# Side-chain swaps in a minibinder against a WYL domain-containing protein

The target is a WYL domain-containing protein from Bacillales, possibly a single domain of it.

Target sequence: MSPVNIEKYVGRKAEIIYQDSKGNFTKRRVSVYSVRDGQVRVLDWGKKSFRTLKEERILSALPFVGRTG

Starting binder sequence: NSSPAEQAQYSKDLSVMLDLIDFNLARLDRLKHLDPLFEIFMKQLRAIKKEVQDLAAEKEISKADVKRLGKKLVKKVAQIARRIAIVKAAQ

The two are predicted to dock like this:
């Protein structure tokens, strides 16, 4: 059971709270590309790279309207 | 005591945990009329919030305490999500 419905953010931007494998809580701004088999493909804005996140580790999700400068 | 960088990381983790608690409190507040268990969850989250706030105010933050509260919060968040799913499926 996923804590949040991240699927509604596919094609959109979200600010998420993610628990990494070390147990640390991070707030990340991401563009969500796909959700498949419990895996979420994102572009992480802070790291400027694509990441595959575990859906069950995404603990909250809120829409964000990022300034693109 | 631990390094300043380690203390800053612990403080940051606790701050993110507070945001997660507030997210779930707002979520439950919108749904509390659907199931009396939701108000019980909110009270439990407020208690965890106080524990996190108290730890964040410590002169030196214990890594073990951050991990313990993090696990406690994750377990509660999972419980809340499961109950919300059950209640919504029954609507």
């Amino acid at each position: 059971m996923s804590p949040v419905n991240i699927e509604k953010y596919v094609g959109r931007k979200a600010e998420i709270i993610y628990q990494d494998s070390k147990g640390n809580f991070t707030k990340r701004r991401v563009s969500v590309y796909s959700v498949r088999d419990g895996q979420v493909r994102v572009l992480d804005w802070g790291k400027k790279s694509f990441r595959t996140l575990k859906e069950e580790r995404i603990l909250s999700a809120l829409p964000f309207v990022g300034r693109t400068g | 005591n631990s390094s300043p960088a380690e203390q800053a990381q612990y403080s940051k983790d606790l701050s993110v945990m507070l945001d997660l608690i507030d997210f779930n409190l707002a979520r439950l507040d919108r749904l509390k009329h659907l199931d009396p268990l939701f108000e019980i969850f909110m009270k439990q989250l407020r208690a965890i919030k106080k524990e996190v706030q108290d730890l964040a105010a410590e002169k030196e933050i214990s890594k073990a305490d951050v991990k313990r509260l993090g696990k406690k919060l994750v377990k509660k968040v999972a419980q809340i999500a499961r109950r919300i799913a059950i209640v919504k499926a029954a609507q």

All structures and binding outcomes here are computed predictions, and none has been measured.

## Round 1

Q: What effect would you predict for the binder swap D19H on complex formation?

A: Complex formation is predicted to be disfavoured. In the starting design, our first reference, D19 on helix 1 rests against target K27 and forms a salt bridge with it. Histidine only grazes target I17 and K27, and binder F23 loses contact with target V4. Giving up the charge pair is the likely cost.

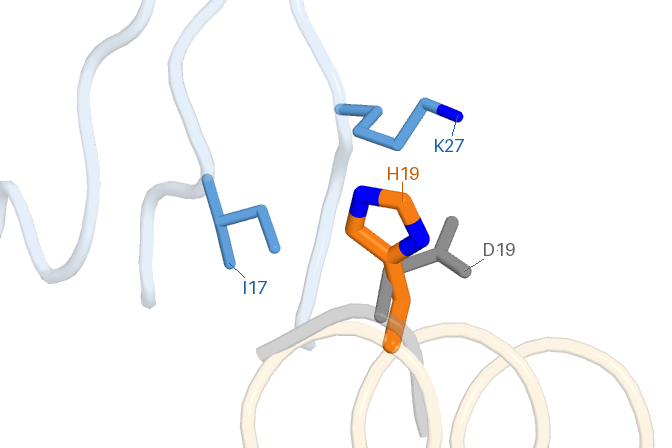
D19H near target I17 and K27, with the old side chain gray, the new one orange and target residues blue. Throughout, dashed lines are the polar contacts of just the one model drawn; the text follows the consensus of the predictions, so the two can differ.

## Round 2

Q: Suppose D13V were present. Would you expect a poorer binder?

A: Yes, a far poorer one is predicted. D13 on helix 1 lies against target N24, but with valine the binder cannot be placed reliably on the target. That leaves no new contacts to interpret, though a branched hydrocarbon plausibly makes a poor neighbour for a polar amide.

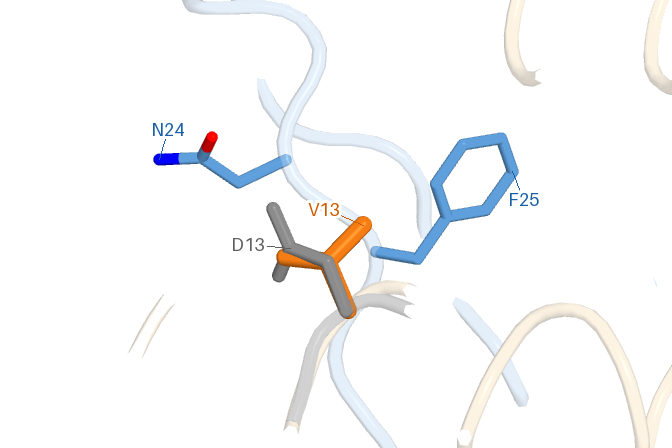
D13V laid onto the reference pose, beside target N24 and F25.

## Round 3

Q: Does R82A strengthen or weaken the modelled complex?

A: It does neither, so the reference stays. R82 on helix 3 leans on M1 in a target loop, whereas alanine finds no lasting partner. Binder D13 also slips away from target N24. Neither contact seems to contribute much in this design.

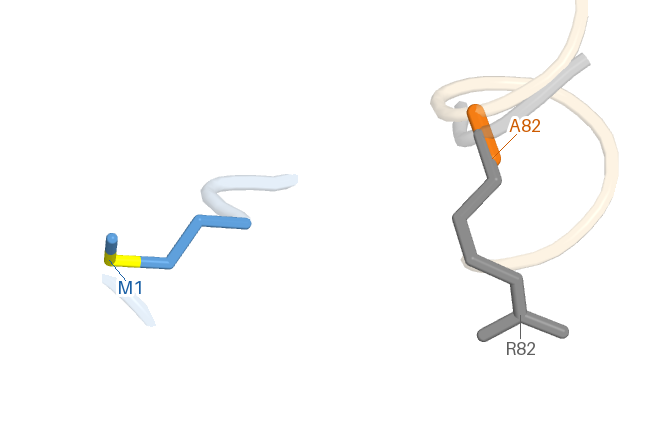
R82A beside target M1.

## Round 4

Q: Any predicted binding penalty from D19M/V74L?

A: Yes, a large penalty is predicted. In the reference, D19 pairs with target K27, and V74 on helix 3 meets target F25. The variant has no dependable bound arrangement. Methionine removes the charge and leucine adds bulk, and either or both could be responsible.

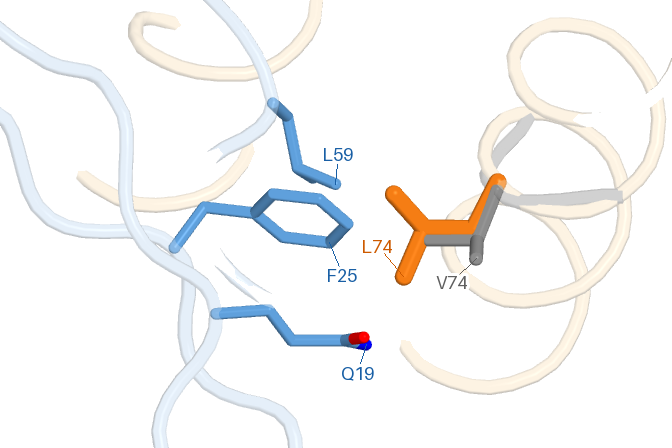
V74L from the double swap, laid onto the reference pose near target Q19, F25 and L59.

## Round 5

Q: What verdict would you give V16F for binding the target?

A: Very unfavourable; predicted binding drops sharply. V16 on helix 1 nestles among the target's strand residues I17, F25 and T26. With phenylalanine, the binder's placement becomes uncertain. A rigid aromatic ring is probably too large for this space between helix and sheet.

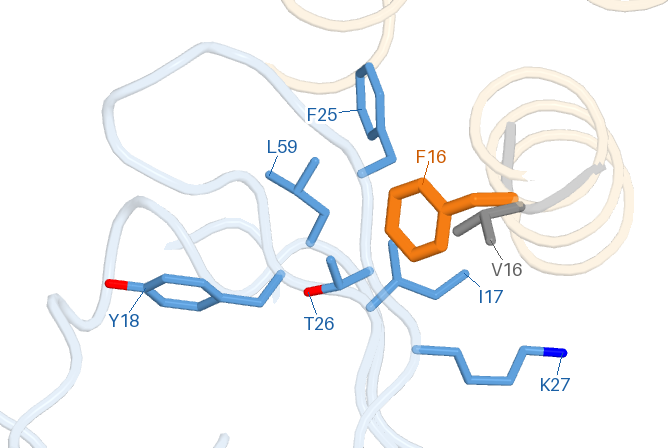
V16F laid onto the reference pose, among target I17, F25, T26, K27 and L59.

## Round 6

Q: What does V16I do to the strength of the complex?

A: It is predicted to strengthen it. Isoleucine meets the same target residues as valine, I17, F25 and T26, although binder D13 eases off target N24. One extra carbon likely fills the hydrophobic space more completely without the bulk of a ring. V16I is carried forward as the reference.

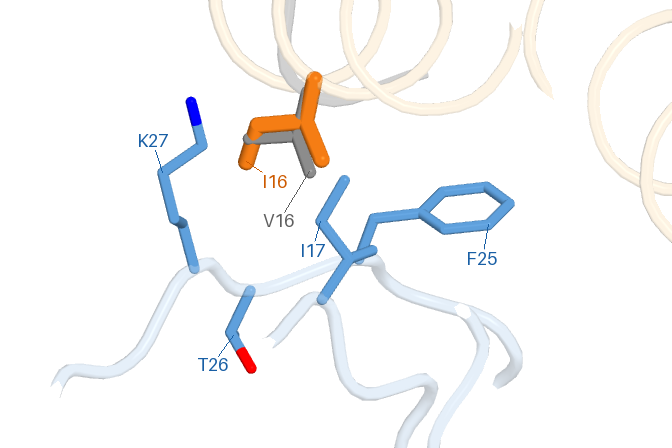
V16I among target I17, F25, T26 and K27.

## Round 7

Q: How would you predict M17K to affect complex formation?

A: It is predicted to leave complex formation about the same, and is not kept. On helix 1, lysine lies against target F25 as methionine does, presumably through the hydrocarbon part of its side chain. Binder D13 gains a hydrogen bond to the backbone of target F25, and binder L20 reaches that residue too, yet these additions bring no clear benefit.

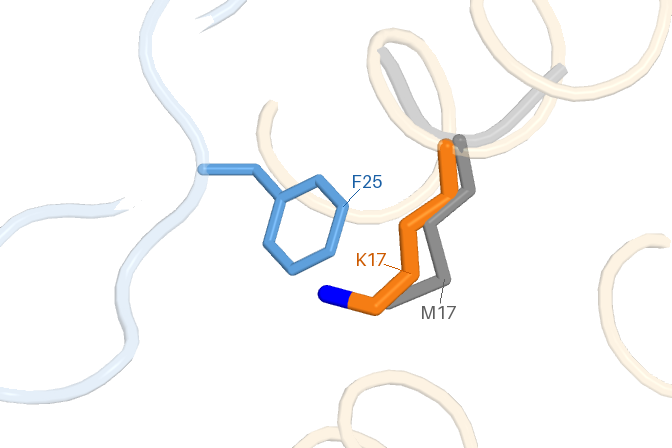
M17K beside target F25.

## Round 8

Q: Suppose the binder carried G70W/A85W. Would it be expected to bind more poorly?

A: Yes, much more poorly, by the prediction. Both positions are on helix 3, where G70 just brushes target F25 and A85 sits against target M1. With two tryptophans, no trustworthy complex emerges. Crowding is a reasonable guess, but we cannot assign it to either site.

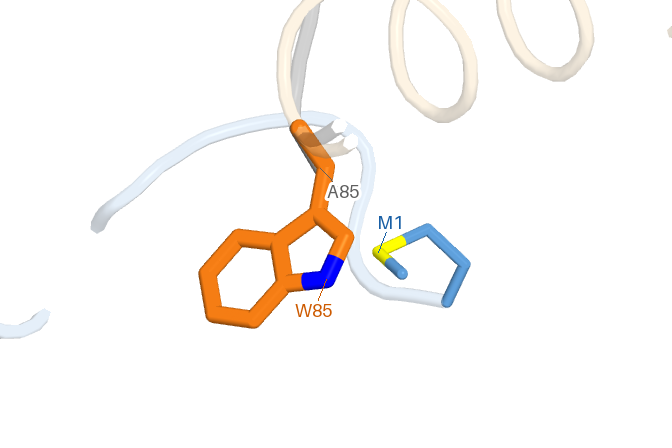
A85W from the double swap, laid onto the reference pose beside target M1.

## Round 9

Q: Does D19W/F23Y strengthen or weaken the complex?

A: It greatly weakens the predicted complex. W19 trades the salt bridge to target K27 for contact with target I17 and L62. Further along helix 1, F23 touches target V4, S60 and L62, while tyrosine keeps only L62.

Elsewhere, binder R27 loses its hydrogen bond to the backbone of target P3, and binder A85 leaves target M1. Binder D13 gains a bond to the target's F25 backbone, and V74 reaches target L59. The missing salt bridge is a suspect, given round 1, but the tyrosine may share the blame.

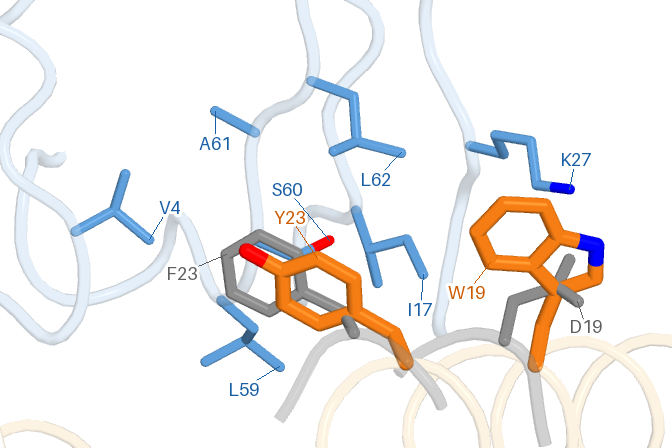
D19W/F23Y near target V4, I17, K27, S60 and L62.

## Round 10

Q: Any expected binding penalty from V77I/R82K?

A: None is predicted, and no bonus either, so neither swap is kept. V77 on helix 3 only skims target P3 and L59, and isoleucine skims P3 alone. Arginine and lysine at binder position 82 both have marginal contact with target M1. These look like conservative changes at the rim of the interface.

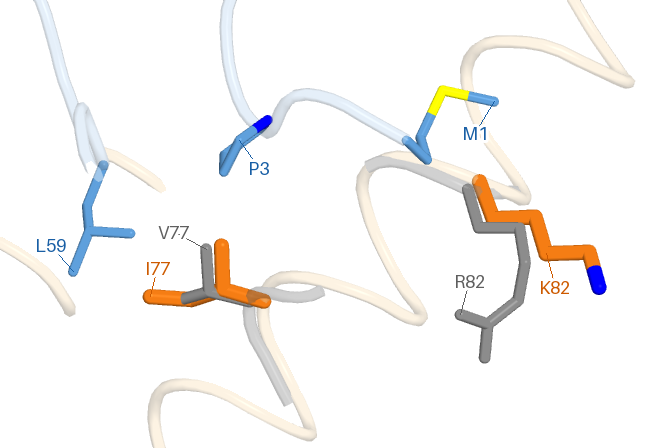
V77I/R82K near target M1, P3 and L59.

## Round 11

Q: What is your verdict on A81P?

A: Strongly unfavourable; computed binding goes far down. A81 on helix 3 sits against target P3, and proline keeps that contact while adding target M1. The contacts therefore do not explain the loss. Proline lacks the backbone NH that a helix uses for hydrogen bonding, so it may distort or destabilise helix 3.

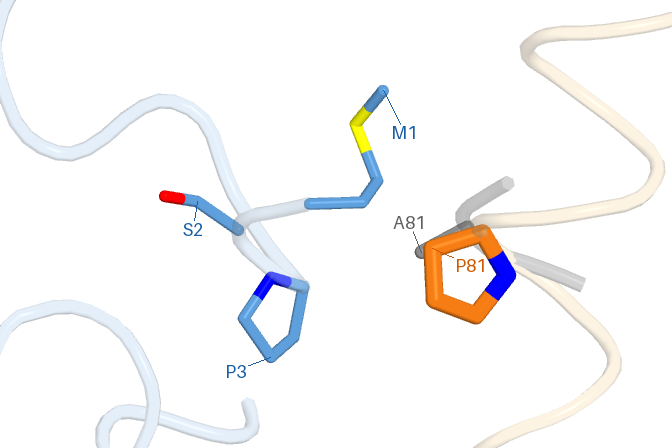
A81P beside target M1, S2 and P3.

## Round 12

Q: What does G70T/A85V do to the strength of the complex?

A: It is predicted to weaken it severely. Threonine presses on target F25, which glycine hardly reaches, and valine keeps alanine's contact with target M1. Nothing in those contacts accounts for the drop. Both new residues branch at the beta carbon, which helices tend to disfavour, though their separate effects are unknown.

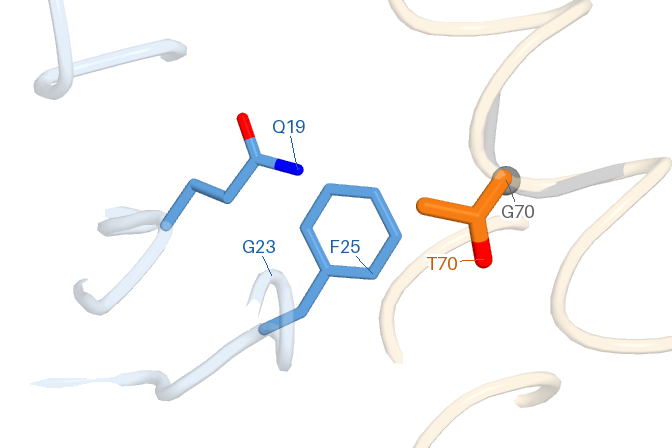
G70T from the double swap, near target Q19, G23 and F25.

## Round 13

Q: What outcome do you predict for D13N on complex formation?

A: Complex formation is predicted to be favoured. In the reference, D13 makes only glancing contact with target N24 and F25. Asparagine settles against N24 and hydrogen-bonds to the F25 backbone. Its amide can donate as well as accept a hydrogen bond, and carries no charge to bury, which may suit an exposed strand edge. The reference becomes D13N/V16I.

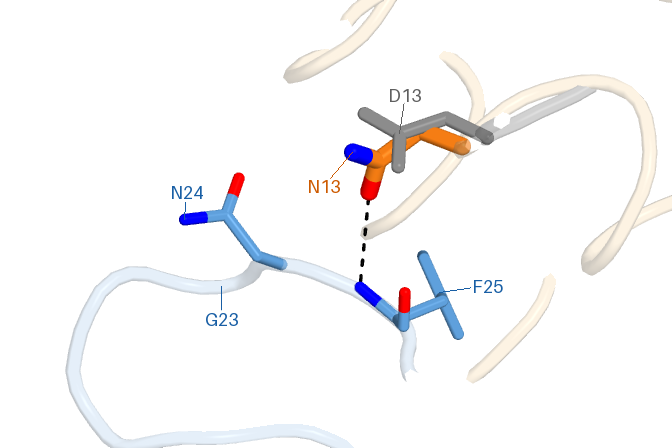
D13N beside target G23, N24 and F25.

## Round 14

Q: Suppose F23I/G70A were present. Would you expect a poorer binder?

A: No, a better one is predicted. Of phenylalanine's target partners V4, S60 and L62, isoleucine retains only L62. Alanine, meanwhile, puts a methyl group against target F25, where glycine offers almost nothing.

Binder Q9 now meets target N24, and N13 adds a hydrogen bond to target N24 and packing against target F25. Binder R27 loses its bond to the target's P3 backbone, and R82 draws away from target M1. A closer fit around F25 may outweigh these losses, but neither swap can be credited alone. Both join the reference.

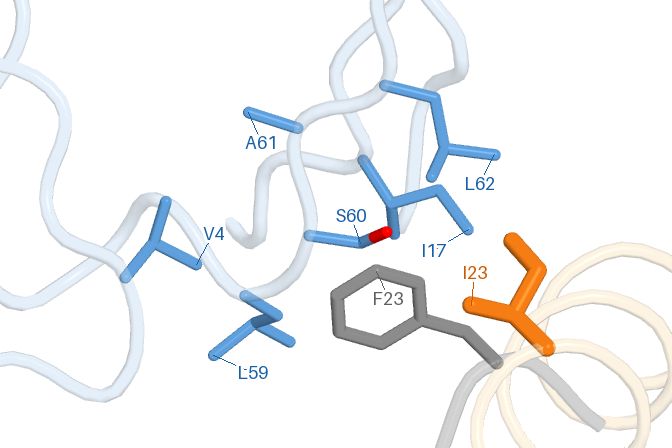
F23I from the double swap, near target V4, I17, L59, S60 and L62.

## Round 15

Q: Does L20Q strengthen or weaken the complex?

A: It weakens the modelled complex by a wide margin. L20 on helix 1 lies against target I17 and L59. Glutamine keeps both contacts and even hydrogen-bonds to the L59 backbone, while binder N13 loses its packing with target F25. The new bond probably cannot repay the cost of placing a polar amide between hydrophobic side chains.

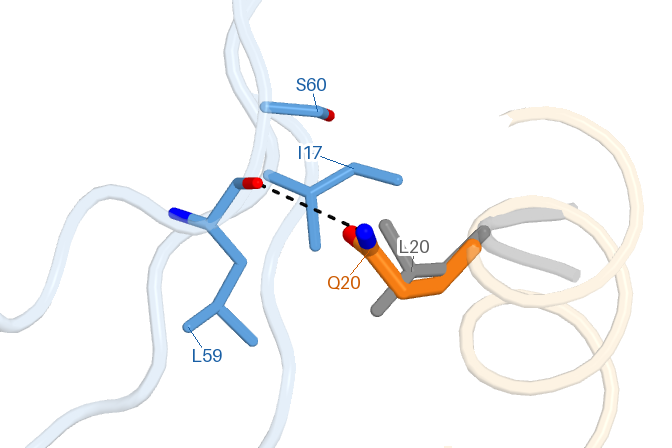
L20Q beside target I17, L59 and S60.

## Round 16

Q: Any predicted binding penalty from N13R?

A: Yes, a heavy one is predicted. Arginine still hydrogen-bonds to target N24 and lies along it, but gives up both of asparagine's links to target F25, the backbone bond and the packing. Binder Q9 loses target N24 and V74 loses target L59, although binder L20 and L73 gain contact with F25. Arginine seems too long to engage the strand as asparagine does.

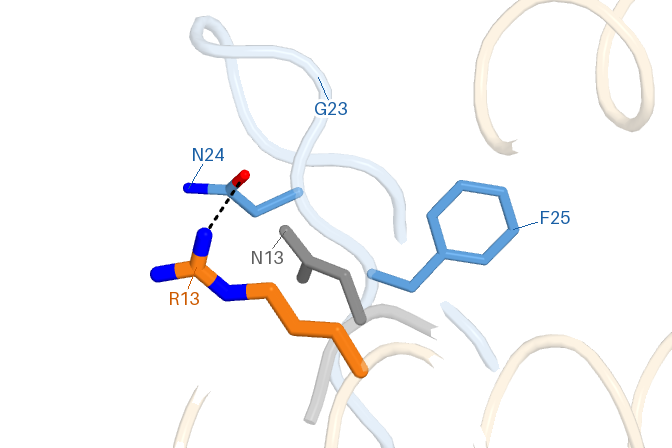
N13R beside target G23, N24 and F25.

## Round 17

Q: What verdict would you give L20I/V74I?

A: Very unfavourable; expected binding falls steeply. I20 keeps leucine's target partners I17 and L59 and adds F25. I74 keeps target L59 but loses valine's contact with F25, and binder R82 regains target M1. This reshuffling does not clearly explain so large a loss. Since both sites stay hydrophobic, side-chain shape presumably matters at one or both.

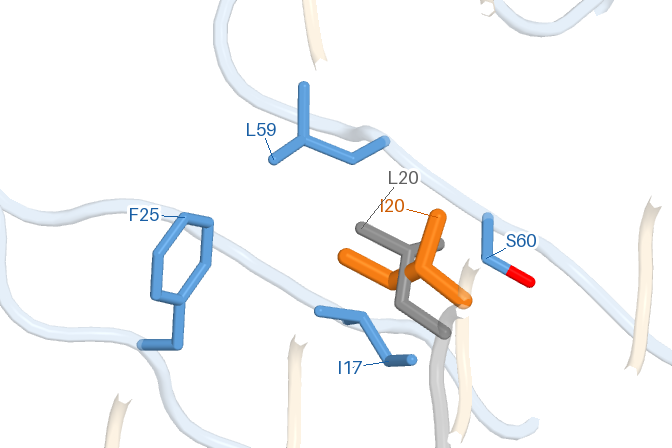
L20I from the double swap, among target I17, F25, L59 and S60.

## Round 18

Q: What does I16Y/R82K do to the strength of the complex?

A: It is computed to weaken it greatly. I16 touches target I17, F25, T26 and K27, and tyrosine loses I17 from that set. Lysine engages target M1 more than arginine does, while binder N13 stops packing against target F25. Tyrosine is the likelier cause, given V16F in round 5 and the neutral pair containing R82K in round 10, but it is not tested alone.

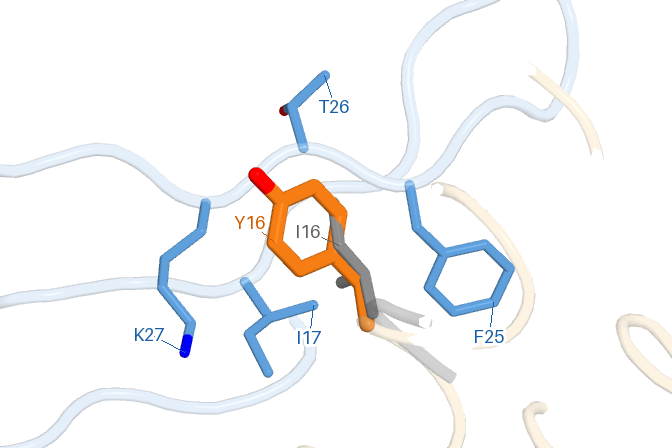
I16Y from the double swap, among target I17, F25, T26 and K27.

## The final design and what the target wants

The best design is D13N/V16I/F23I/G70A, from round 14. It is predicted to bind far better than the starting design, and its interface is modelled with confidence.

Final binder sequence: NSSPAEQAQYSKNLSIMLDLIDINLARLDRLKHLDPLFEIFMKQLRAIKKEVQDLAAEKEISKADVKRLAKKLVKKVAQIARRIAIVKAAQ

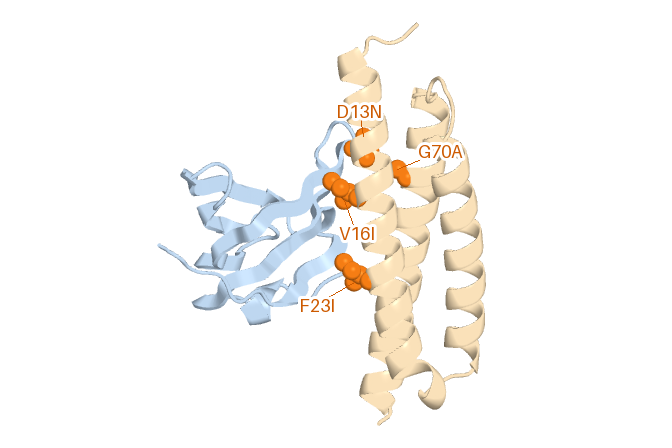
The final complex, with the target pale blue, the binder pale orange and the side chains changed by D13N/V16I/F23I/G70A as orange spheres.

The predictions favour a binder that covers the target's hydrophobic strand residues I17, F25, L59 and L62 with closely fitting aliphatic side chains. On helix 1, that means isoleucine at 16 and leucine at 20. Valine at 74 supports them from helix 3, and isoleucine at 23 and alanine at 70 are favoured as a pair.

Polar contacts flank this patch. At binder position 13 the predictions prefer asparagine, a short neutral amide that bonds to target N24 and the F25 backbone. At 19 they prefer aspartate, which pairs with target K27. Binder position 17 accepts methionine or lysine, and 82 tolerates alanine, while 81 is best left as alanine against target P3.

The predictions argue against aromatic rings at binder position 16, glutamine at 20, valine or arginine at 13, loss of the acid at 19 and proline at 81. They also disfavour tryptophans or beta-branched residues placed together at 70 and 85, and isoleucines placed together at 20 and 74. Throughout, a side chain's size, shape and polarity appear to matter more than simply adding a contact.